# Side-chain changes in a minibinder against a Baoshanvirus oxidoreductase

The target was an oxidoreductase from Baoshanvirus. Its binding site spanned helices and adjoining loops, with both hydrophobic and charged side chains.

Target sequence: MEELKSLKEVEVEKDSQDNLILFISQNNCGKCTVLEFGIPSYMDALELDIPVAHINIDDLEEGRELAEDYYELTSTPTLIAYKKGEQVGRQNSVEGIQQLDALVKDLGISLS

Starting minibinder, 69 residues: QKEIIEELMNKLIEYGEKVENGEASDDDLRELISFVREKVKELDSYEAEVFWILLLDIISKFRRKKRQQ

Predicted structure:
């Protein structure tokens, strides 16, 4: 899971990867903390090498308010799936692995 | 819904025992993953998360045993 500090870095990552999952978190978010461990556990167990970029909107160079407007955030954690830079799925108010798995399906990735 | 939970529990017990006994194949794991991923869609988020955690634990045990061989 790659820790990014700017929205510009996220856009570069979107353009350079065939598949990307963006994990958006904030401070004082218990479910965000759970998902920080849940994502690597899920990917490792299923032997998935899907790139995951993580941003914490409280630590972004561009500031929290710009990130909230840019992603139209209503909640955290939020997960967004991109295929060749195009959004193909999104999960707001993520509570666990089920929503992560739904995004992996939206990417069309087969398990082997 | 209680019937779905029973199906999931029975499947996880069956395949968990195969893994513990060293009798599980790669095909067994693939079958279990497909079954759980499909069935948990019918559960609420708390119940689905419990079964995801149980599934991931079985997968991890399988991969550890395979690496030791």
């Amino acid at each position: 899971m790659e820790e990014l500090k700017s929205l510009k870095e996220v856009e570069v990552e979107k353009d350079s990867q065939d598949n990307l999952i963006l994990f958006i978190s904030q401070n004082n978010c218990g479910k965000c903390t759970v998902l920080e461990f849940g994502i690597p556990s899920y990917m490792d167990a299923l032997e998935l090498d899907i790139p995951v970029a993580h941003i914490n909107i409280d630590d972004l160079e561009e500031g929290r308010e710009l990130a909230e407007d840019y992603y139209e955030l209503t909640s955290t954690p939020t997960l967004i799936a991109y295929k060749k830079g195009e959004q193909v799925g999104r999960q707001n108010s993520v509570e666990g692995i089920q929503q992560l798995d739904a995004l992996v399906k939206d990417l069309g990735i087969s398990l082997s | 819904q209680k019937e779905i939970i029973e199906e999931l529990m029975n499947k996880l017990i069956e395949y968990g025992e195969k893994v513990e006994n060293g009798e599980a194949s790669d095909d067994d794991l693939r079958e279990l993953i497909s079954f759980v991923r499909e069935k948990v869609k019918e559960l609420d988020s708390y119940e689905a998360e419990v079964f995801w955690i149980l599934l991931l634990d079985i997968i991890s045990k399988f991969r550890r045993k395979k690496r030791q061989q």

The binder's second and third helices faced two stretches of the target, one around Y42 to E47 and the other around E95 to L111. Each mutant was compared with the parent sequence, meaning the best design up to that point. All structures and effects on binding were computed rather than measured, so however reasonable they seem, they remain predictions.

## 1. S45G+L56I

S45G+L56I, both in helix 3, was predicted to bind better. Glycine gave up the serine's hydrogen bond to target E95, while isoleucine kept the leucine's contacts with target Y42 and I97 and also reached A45. The β-branched side chain may have fitted this hydrophobic patch more closely, although neither change was tested alone. Both were carried forward.

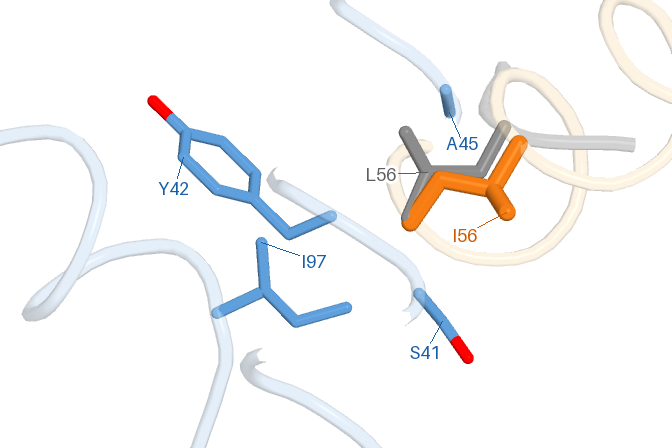
L56I beside target Y42, A45 and I97, with the old side chain in gray, the new one in orange and target residues in blue. Throughout, dashed lines are the polar contacts of just the one model drawn; some don't hold up in repeat predictions, and the text doesn't count them.

## 2. R37Y+E49Q

R37Y+E49Q was predicted to bind far worse and was discarded. In the parent sequence, R37 of helix 2 formed a salt bridge with target D101, and E49 of helix 3 lay against target G96 and I97. The mutant could not be placed reliably, so its contacts were unknown, but tyrosine lacks the charge needed for that bridge.

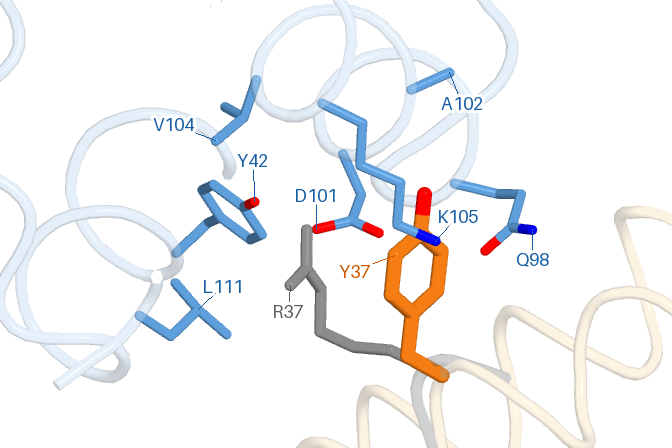
R37Y overlaid on the parent complex, near target D101, K105 and L111.

## 3. W52M+R63L

A large destabilization of the complex was predicted for W52M+R63L. Binder W52 had rested against target Y42, L46, I97, Q98 and D101. Farther along helix 3, R63 had paired with target E47 and hydrogen-bonded to the backbone of D44 and A45. No dependable binding mode emerged, plausibly because the broad ring, the charged group or both were needed.

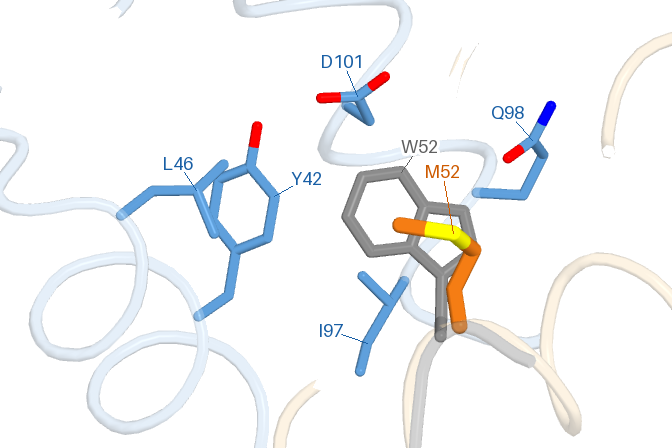
W52M superimposed on the parent complex, among target Y42, L46, I97, Q98 and D101.

## 4. S34D+E49H

S34D+E49H was predicted to bind far better and became the parent sequence. Position 34 in helix 2 made no lasting target contact before or after. Binder H49 kept the glutamate's contacts with target G96 and I97, still hydrogen-bonded to I97 and Q98, and additionally reached target V34.

Elsewhere, the binder's G45 backbone and A48 engaged target Q98, and binder I53 met target I97. Hydrogen bonds from binder W52 to target Q98 and from binder R63 to target D44 were lost. A largely neutral ring may have suited these hydrophobic surroundings better than a carboxylate, though a contribution from S34D could not be excluded.

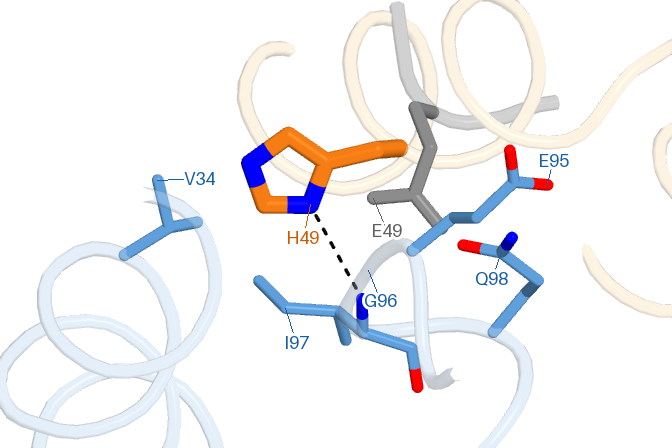
E49H with target V34 and E95 to Q98.

## 5. I33W+R37Y+R63H

Predicted binding was much worse with I33W+R37Y+R63H, and no reliable complex was obtained. Binder I33 in helix 2 had only grazed target L46 and L111, whereas the two arginines had formed salt bridges with target D101 and E47. Loss of those charges was a likely cause, perhaps compounded by the bulk of tryptophan.

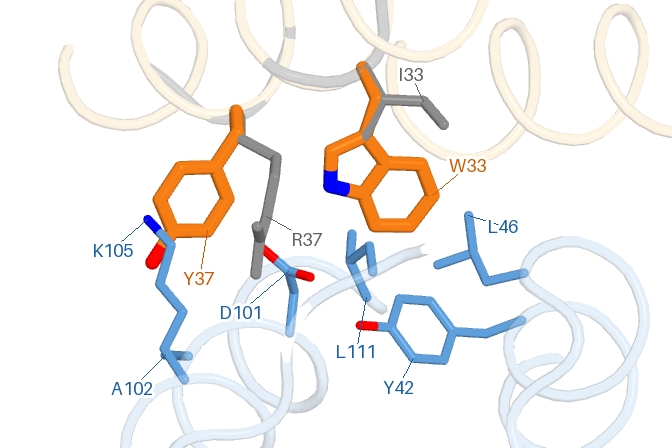
R37Y and I33W overlaid on the parent complex, near target L46, D101, K105 and L111.

## 6. K41R+R63P

K41R+R63P was predicted to destabilize the complex severely, leaving the binder's position uncertain. K41R in helix 2 preserved a positive charge that had sat close to the likewise positive target K105. R63P seemed the more disruptive change, since proline cannot pair with target E47 and tends to break helices.

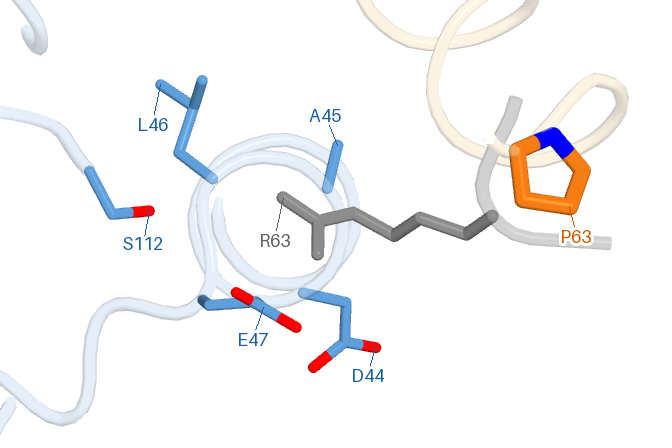
R63P superimposed on the parent complex, beside target D44 to E47.

## 7. K2M+Y15I+Y46D

K2M+Y15I+Y46D was predicted to stabilize the complex, and all three changes were kept. Binder positions 2 and 15, in helix 1, had no persistent target contact in either form. In helix 3, Y46 had only brushed target E95, whereas D46 formed a salt bridge with target K31. This charge pair offered the most direct explanation, although the helix 1 changes might have acted through the binder's fold.

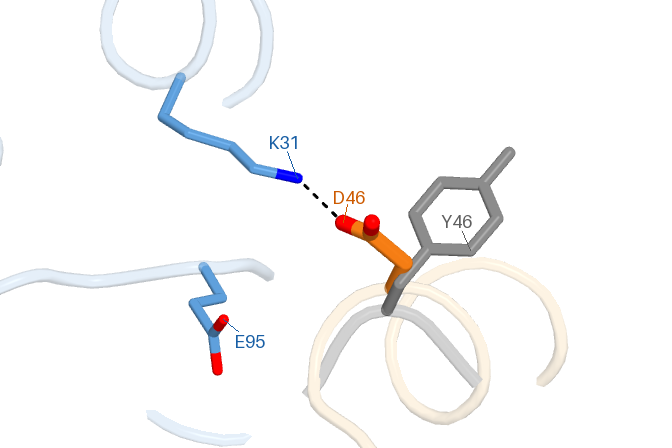
Y46D with target K31 and E95.

## 8. S60T+F62Y

S60T+F62Y left predicted binding about the same and was not adopted. Threonine at binder position 60 skimmed target A45 just as serine had, and neither aromatic residue at 62 engaged the target steadily. These conservative helix 3 changes apparently lay too far from the main contacts to matter.

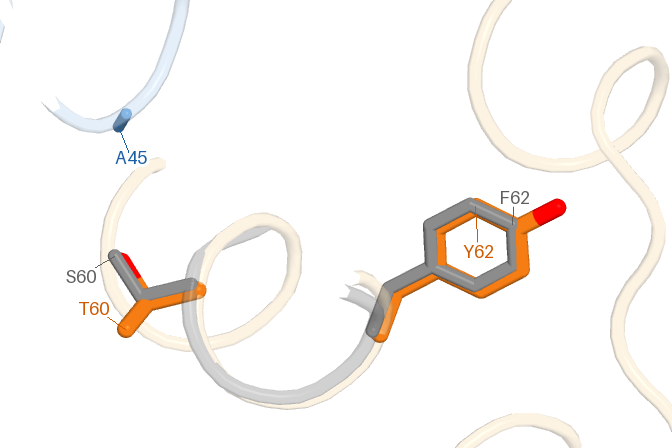
S60T and F62Y with target A45.

## 9. W52Q+S60G

The mutant W52Q+S60G was predicted to bind far worse and had no well-defined placement. Glutamine is smaller and more polar than tryptophan and probably could not cover target Y42, L46 and I97. Binder S60 had made only marginal contact with target A45, although glycine there may also have loosened helix 3.

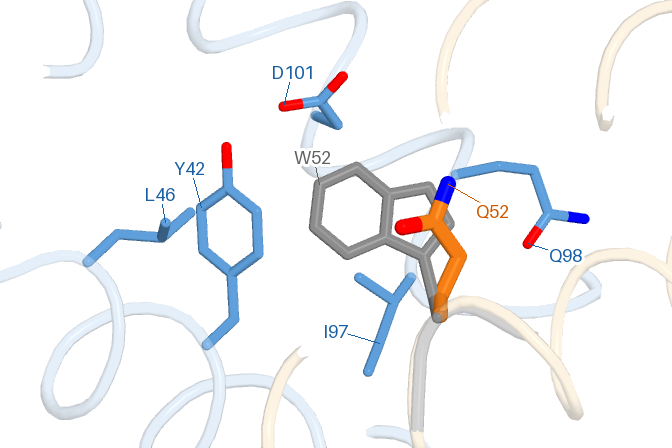
W52Q overlaid on the parent complex, among target Y42, L46, I97, Q98 and D101.

## 10. A48L+R63M

A48L+R63M was predicted to destabilize the complex strongly, and its contacts could not be assigned. Binder A48 had sat against target Q98, where leucine may have been too large. Methionine kept much of the length of binder R63, but its side chain could supply neither the salt bridge to target E47 nor the hydrogen bond to the A45 backbone.

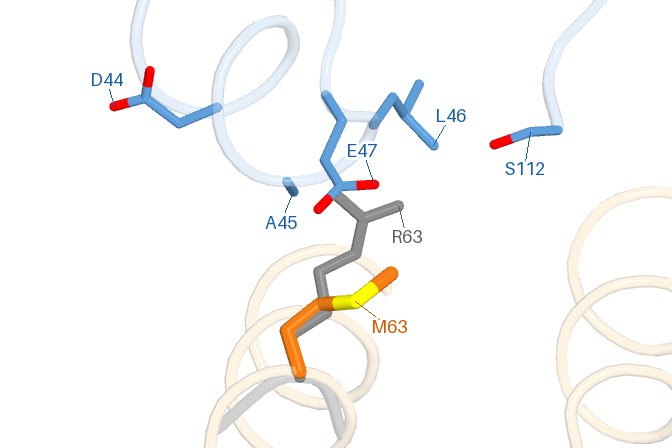
R63M superimposed on the parent complex, beside target D44 to E47.

## 11. R37H+G45D+D46N

Much worse binding was predicted for R37H+G45D+D46N, with no trustworthy arrangement of the two chains. The changes removed the charges that had paired binder R37 with target D101 and binder D46 with target K31. They also added a side chain at binder G45, whose backbone had bonded to target Q98. Any of the three could have been responsible.

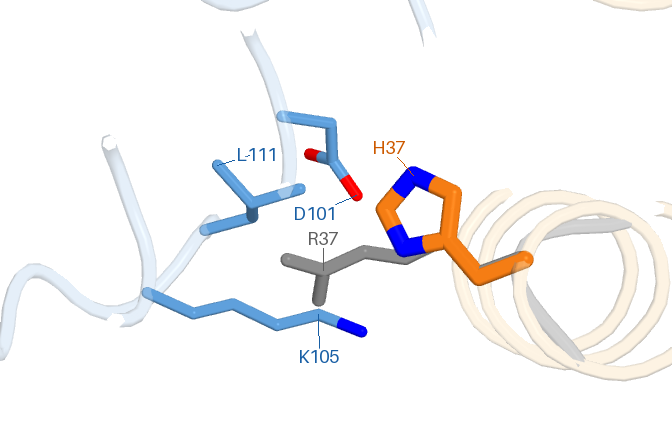
R37H overlaid on the parent complex, near target D101, K105 and L111.

## 12. G45K+R63F

G45K+R63F was predicted to bind far worse, and the model did not settle on a complex. Lysine may have hindered the approach of the binder backbone to target Q98. Phenylalanine, for its part, offered no substitute for the arginine's polar interactions with target A45 and E47.

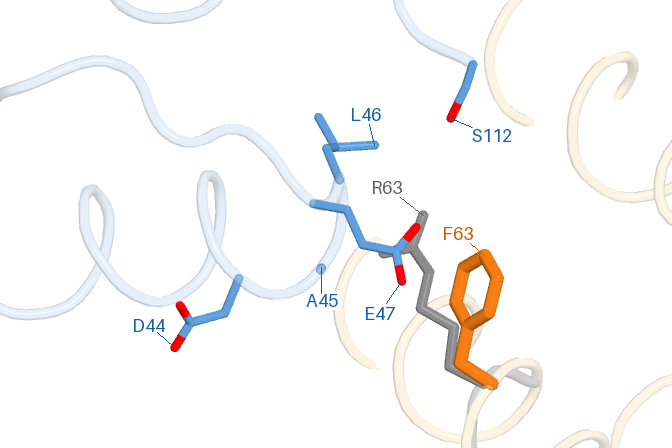
R63F superimposed on the parent complex, beside target D44 to E47.

## 13. I56L+R63K

I56L+R63K was predicted to bind about as well as the parent sequence, which was retained. Leucine touched target S41, Y42 and A45, as isoleucine had. Lysine preserved the salt bridge with target E47 and hydrogen-bonded to the backbone of D44 instead of A45, while binder W52 lost contact with target L46.

The result suggested that positive charge mattered more at position 63 than arginine itself. It also cautioned against crediting the first mutant's gain to L56I alone.

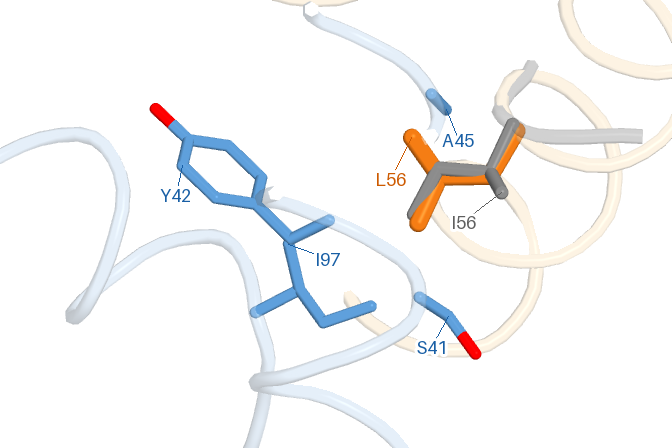
I56L with target S41, Y42, A45 and I97.

## 14. R30Y+I56V

R30Y+I56V was predicted to bind worse. In helix 2, tyrosine exchanged the arginine's hydrogen bond to the target L111 backbone for contact with S112. Valine still touched target S41 and A45 but no longer reached Y42.

Binder W52 and I53 also lost contact with target L46 and I97, respectively. Thinner packing or the missing hydrogen bond may have outweighed two apparent benefits: binder I59 met target L46, and binder K41 no longer lay close to target K105.

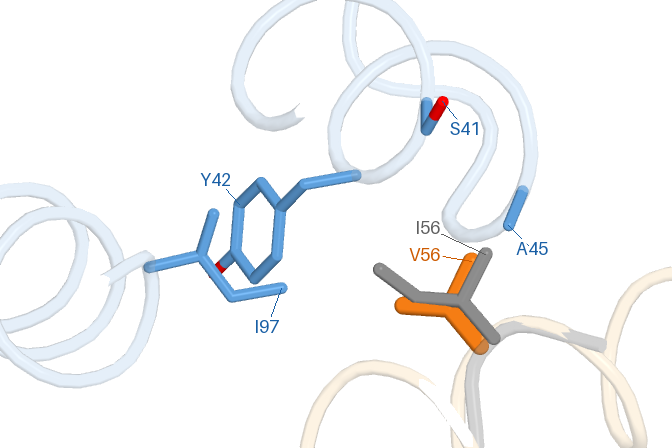
I56V with target S41, Y42, A45 and I97.

## 15. G45Q+A48G+R63V

G45Q+A48G+R63V greatly destabilized the predicted complex, leaving no credible binding mode. The first two changes altered small binder residues that had met target Q98, adding bulk at one and removing a methyl group at the other. Valine at 63 was short and uncharged, so it could not maintain the bridge to target E47. The three effects could not be separated.

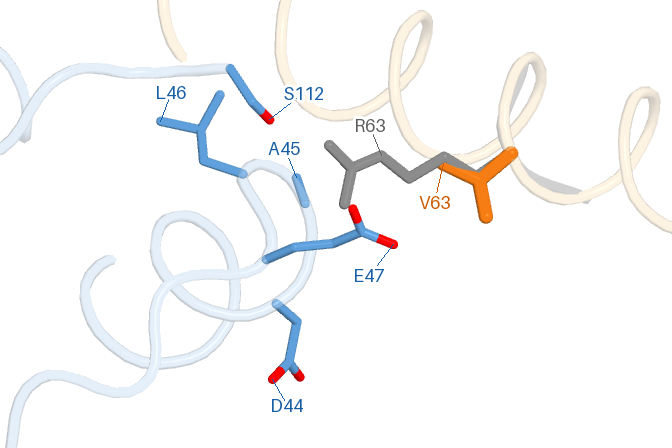
R63V overlaid on the parent complex, beside target D44 to E47.

## 16. G45Q+H49L+R63K

G45Q+H49L+R63K was predicted to bind far worse, although its contacts could still be traced. Binder Q45 touched target E95 but lost the backbone hydrogen bond to Q98. Binder L49 retained only contact with target I97, giving up V34, G96 and the histidine's hydrogen bonds. Binder I53 also left target I97, and packing shifted around binder I33 and R37.

Because K63 still paired with target E47 and had been tolerated in mutant 13, the changes at 45 and 49 were the likelier causes.

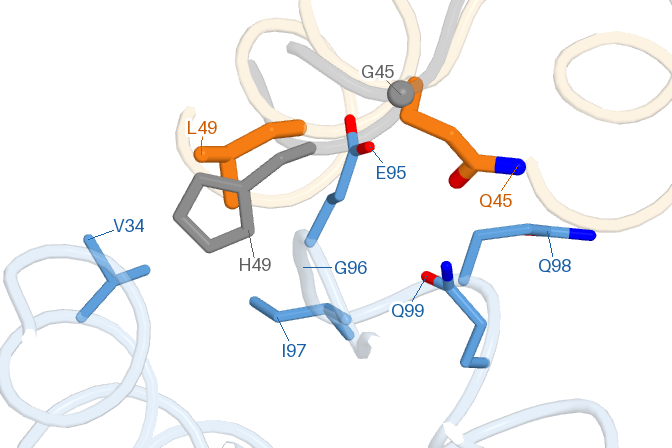
H49L and G45Q with target V34 and E95 to Q99.

## 17. R37I+K41R+G45D

A severe loss of complex stability was predicted for R37I+K41R+G45D, and the interface was unresolved. Isoleucine could not form the salt bridge with target D101, and arginine at 41 kept the positive charge that had neighbored target K105. Aspartate at 45 may have disturbed the backbone bond to target Q98 or been repelled by target E95.

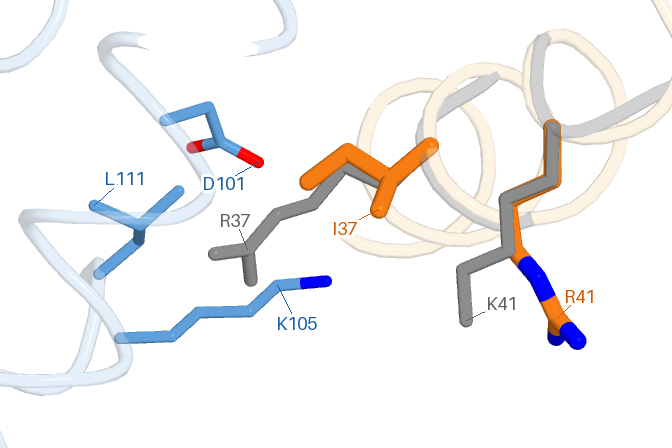
R37I and K41R superimposed on the parent complex, near target D101, K105 and L111.

## 18. R37S+W52L+R63L

R37S+W52L+R63L was predicted to bind much worse and could not be positioned with confidence. It removed the binder's partners for target D101 and E47 and shrank the side chain that had spanned target Y42, L46 and I97. The outcome was consistent with earlier mutants at these positions but did not show which loss mattered most.

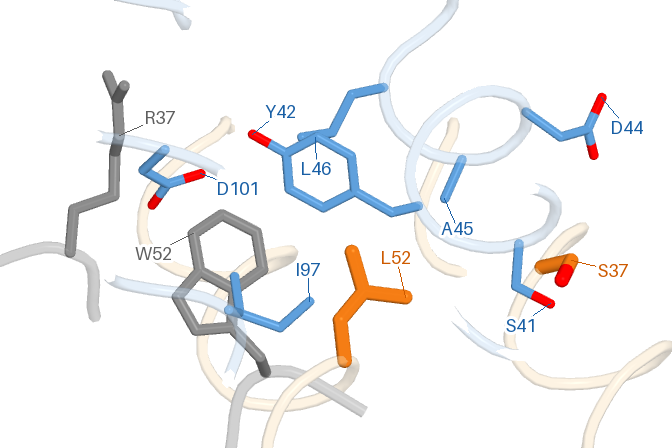
W52L and R37S with target Y42, A45, L46, I97 and D101.

## Final design and interface preferences

The best design was mutant 7, which carried K2M+Y15I+S34D+S45G+Y46D+E49H+L56I relative to the start. It was predicted to bind far better than the starting minibinder, and its interface was modelled with confidence.

Final sequence: QMEIIEELMNKLIEIGEKVENGEASDDDLRELIDFVREKVKELDGDEAHVFWILLIDIISKFRRKKRQQ

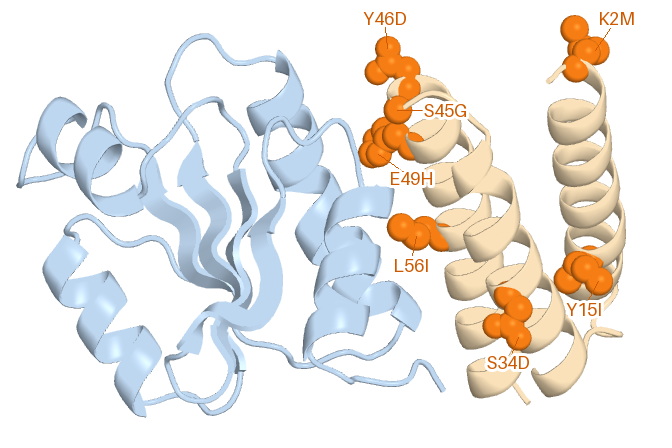
The whole final complex, with the target in pale blue, the binder in pale orange and side chains that differ from the start as orange spheres.

The predictions favored a hydrophobic face on binder helix 3, built around a large aromatic residue, W52, lying across target Y42, L46 and I97. Aliphatic residues at binder positions 53, 56 and 59 extended that face, with isoleucine or leucine acceptable at 56. Near target G96 to Q98, the preferred combination was glycine at 45, alanine at 48 and histidine at 49, which both packed and hydrogen-bonded. Complementary charges surrounded this core: binder R37 for target D101, binder D46 for target K31, and arginine or lysine at binder 63 for target E47. Binder R30 added a hydrogen bond to the target backbone.

Since every mutant combined changes, these preferences for single positions were inferences. Within that limit, the predictions argued against removing the positive charge at binder 37 or 63, replacing W52 with a smaller residue, or putting a bulky or charged side chain at 45. Leucine at 49, departures from alanine at 48, and the pairing of tyrosine at 30 with valine at 56 also appeared only in mutants predicted to bind worse.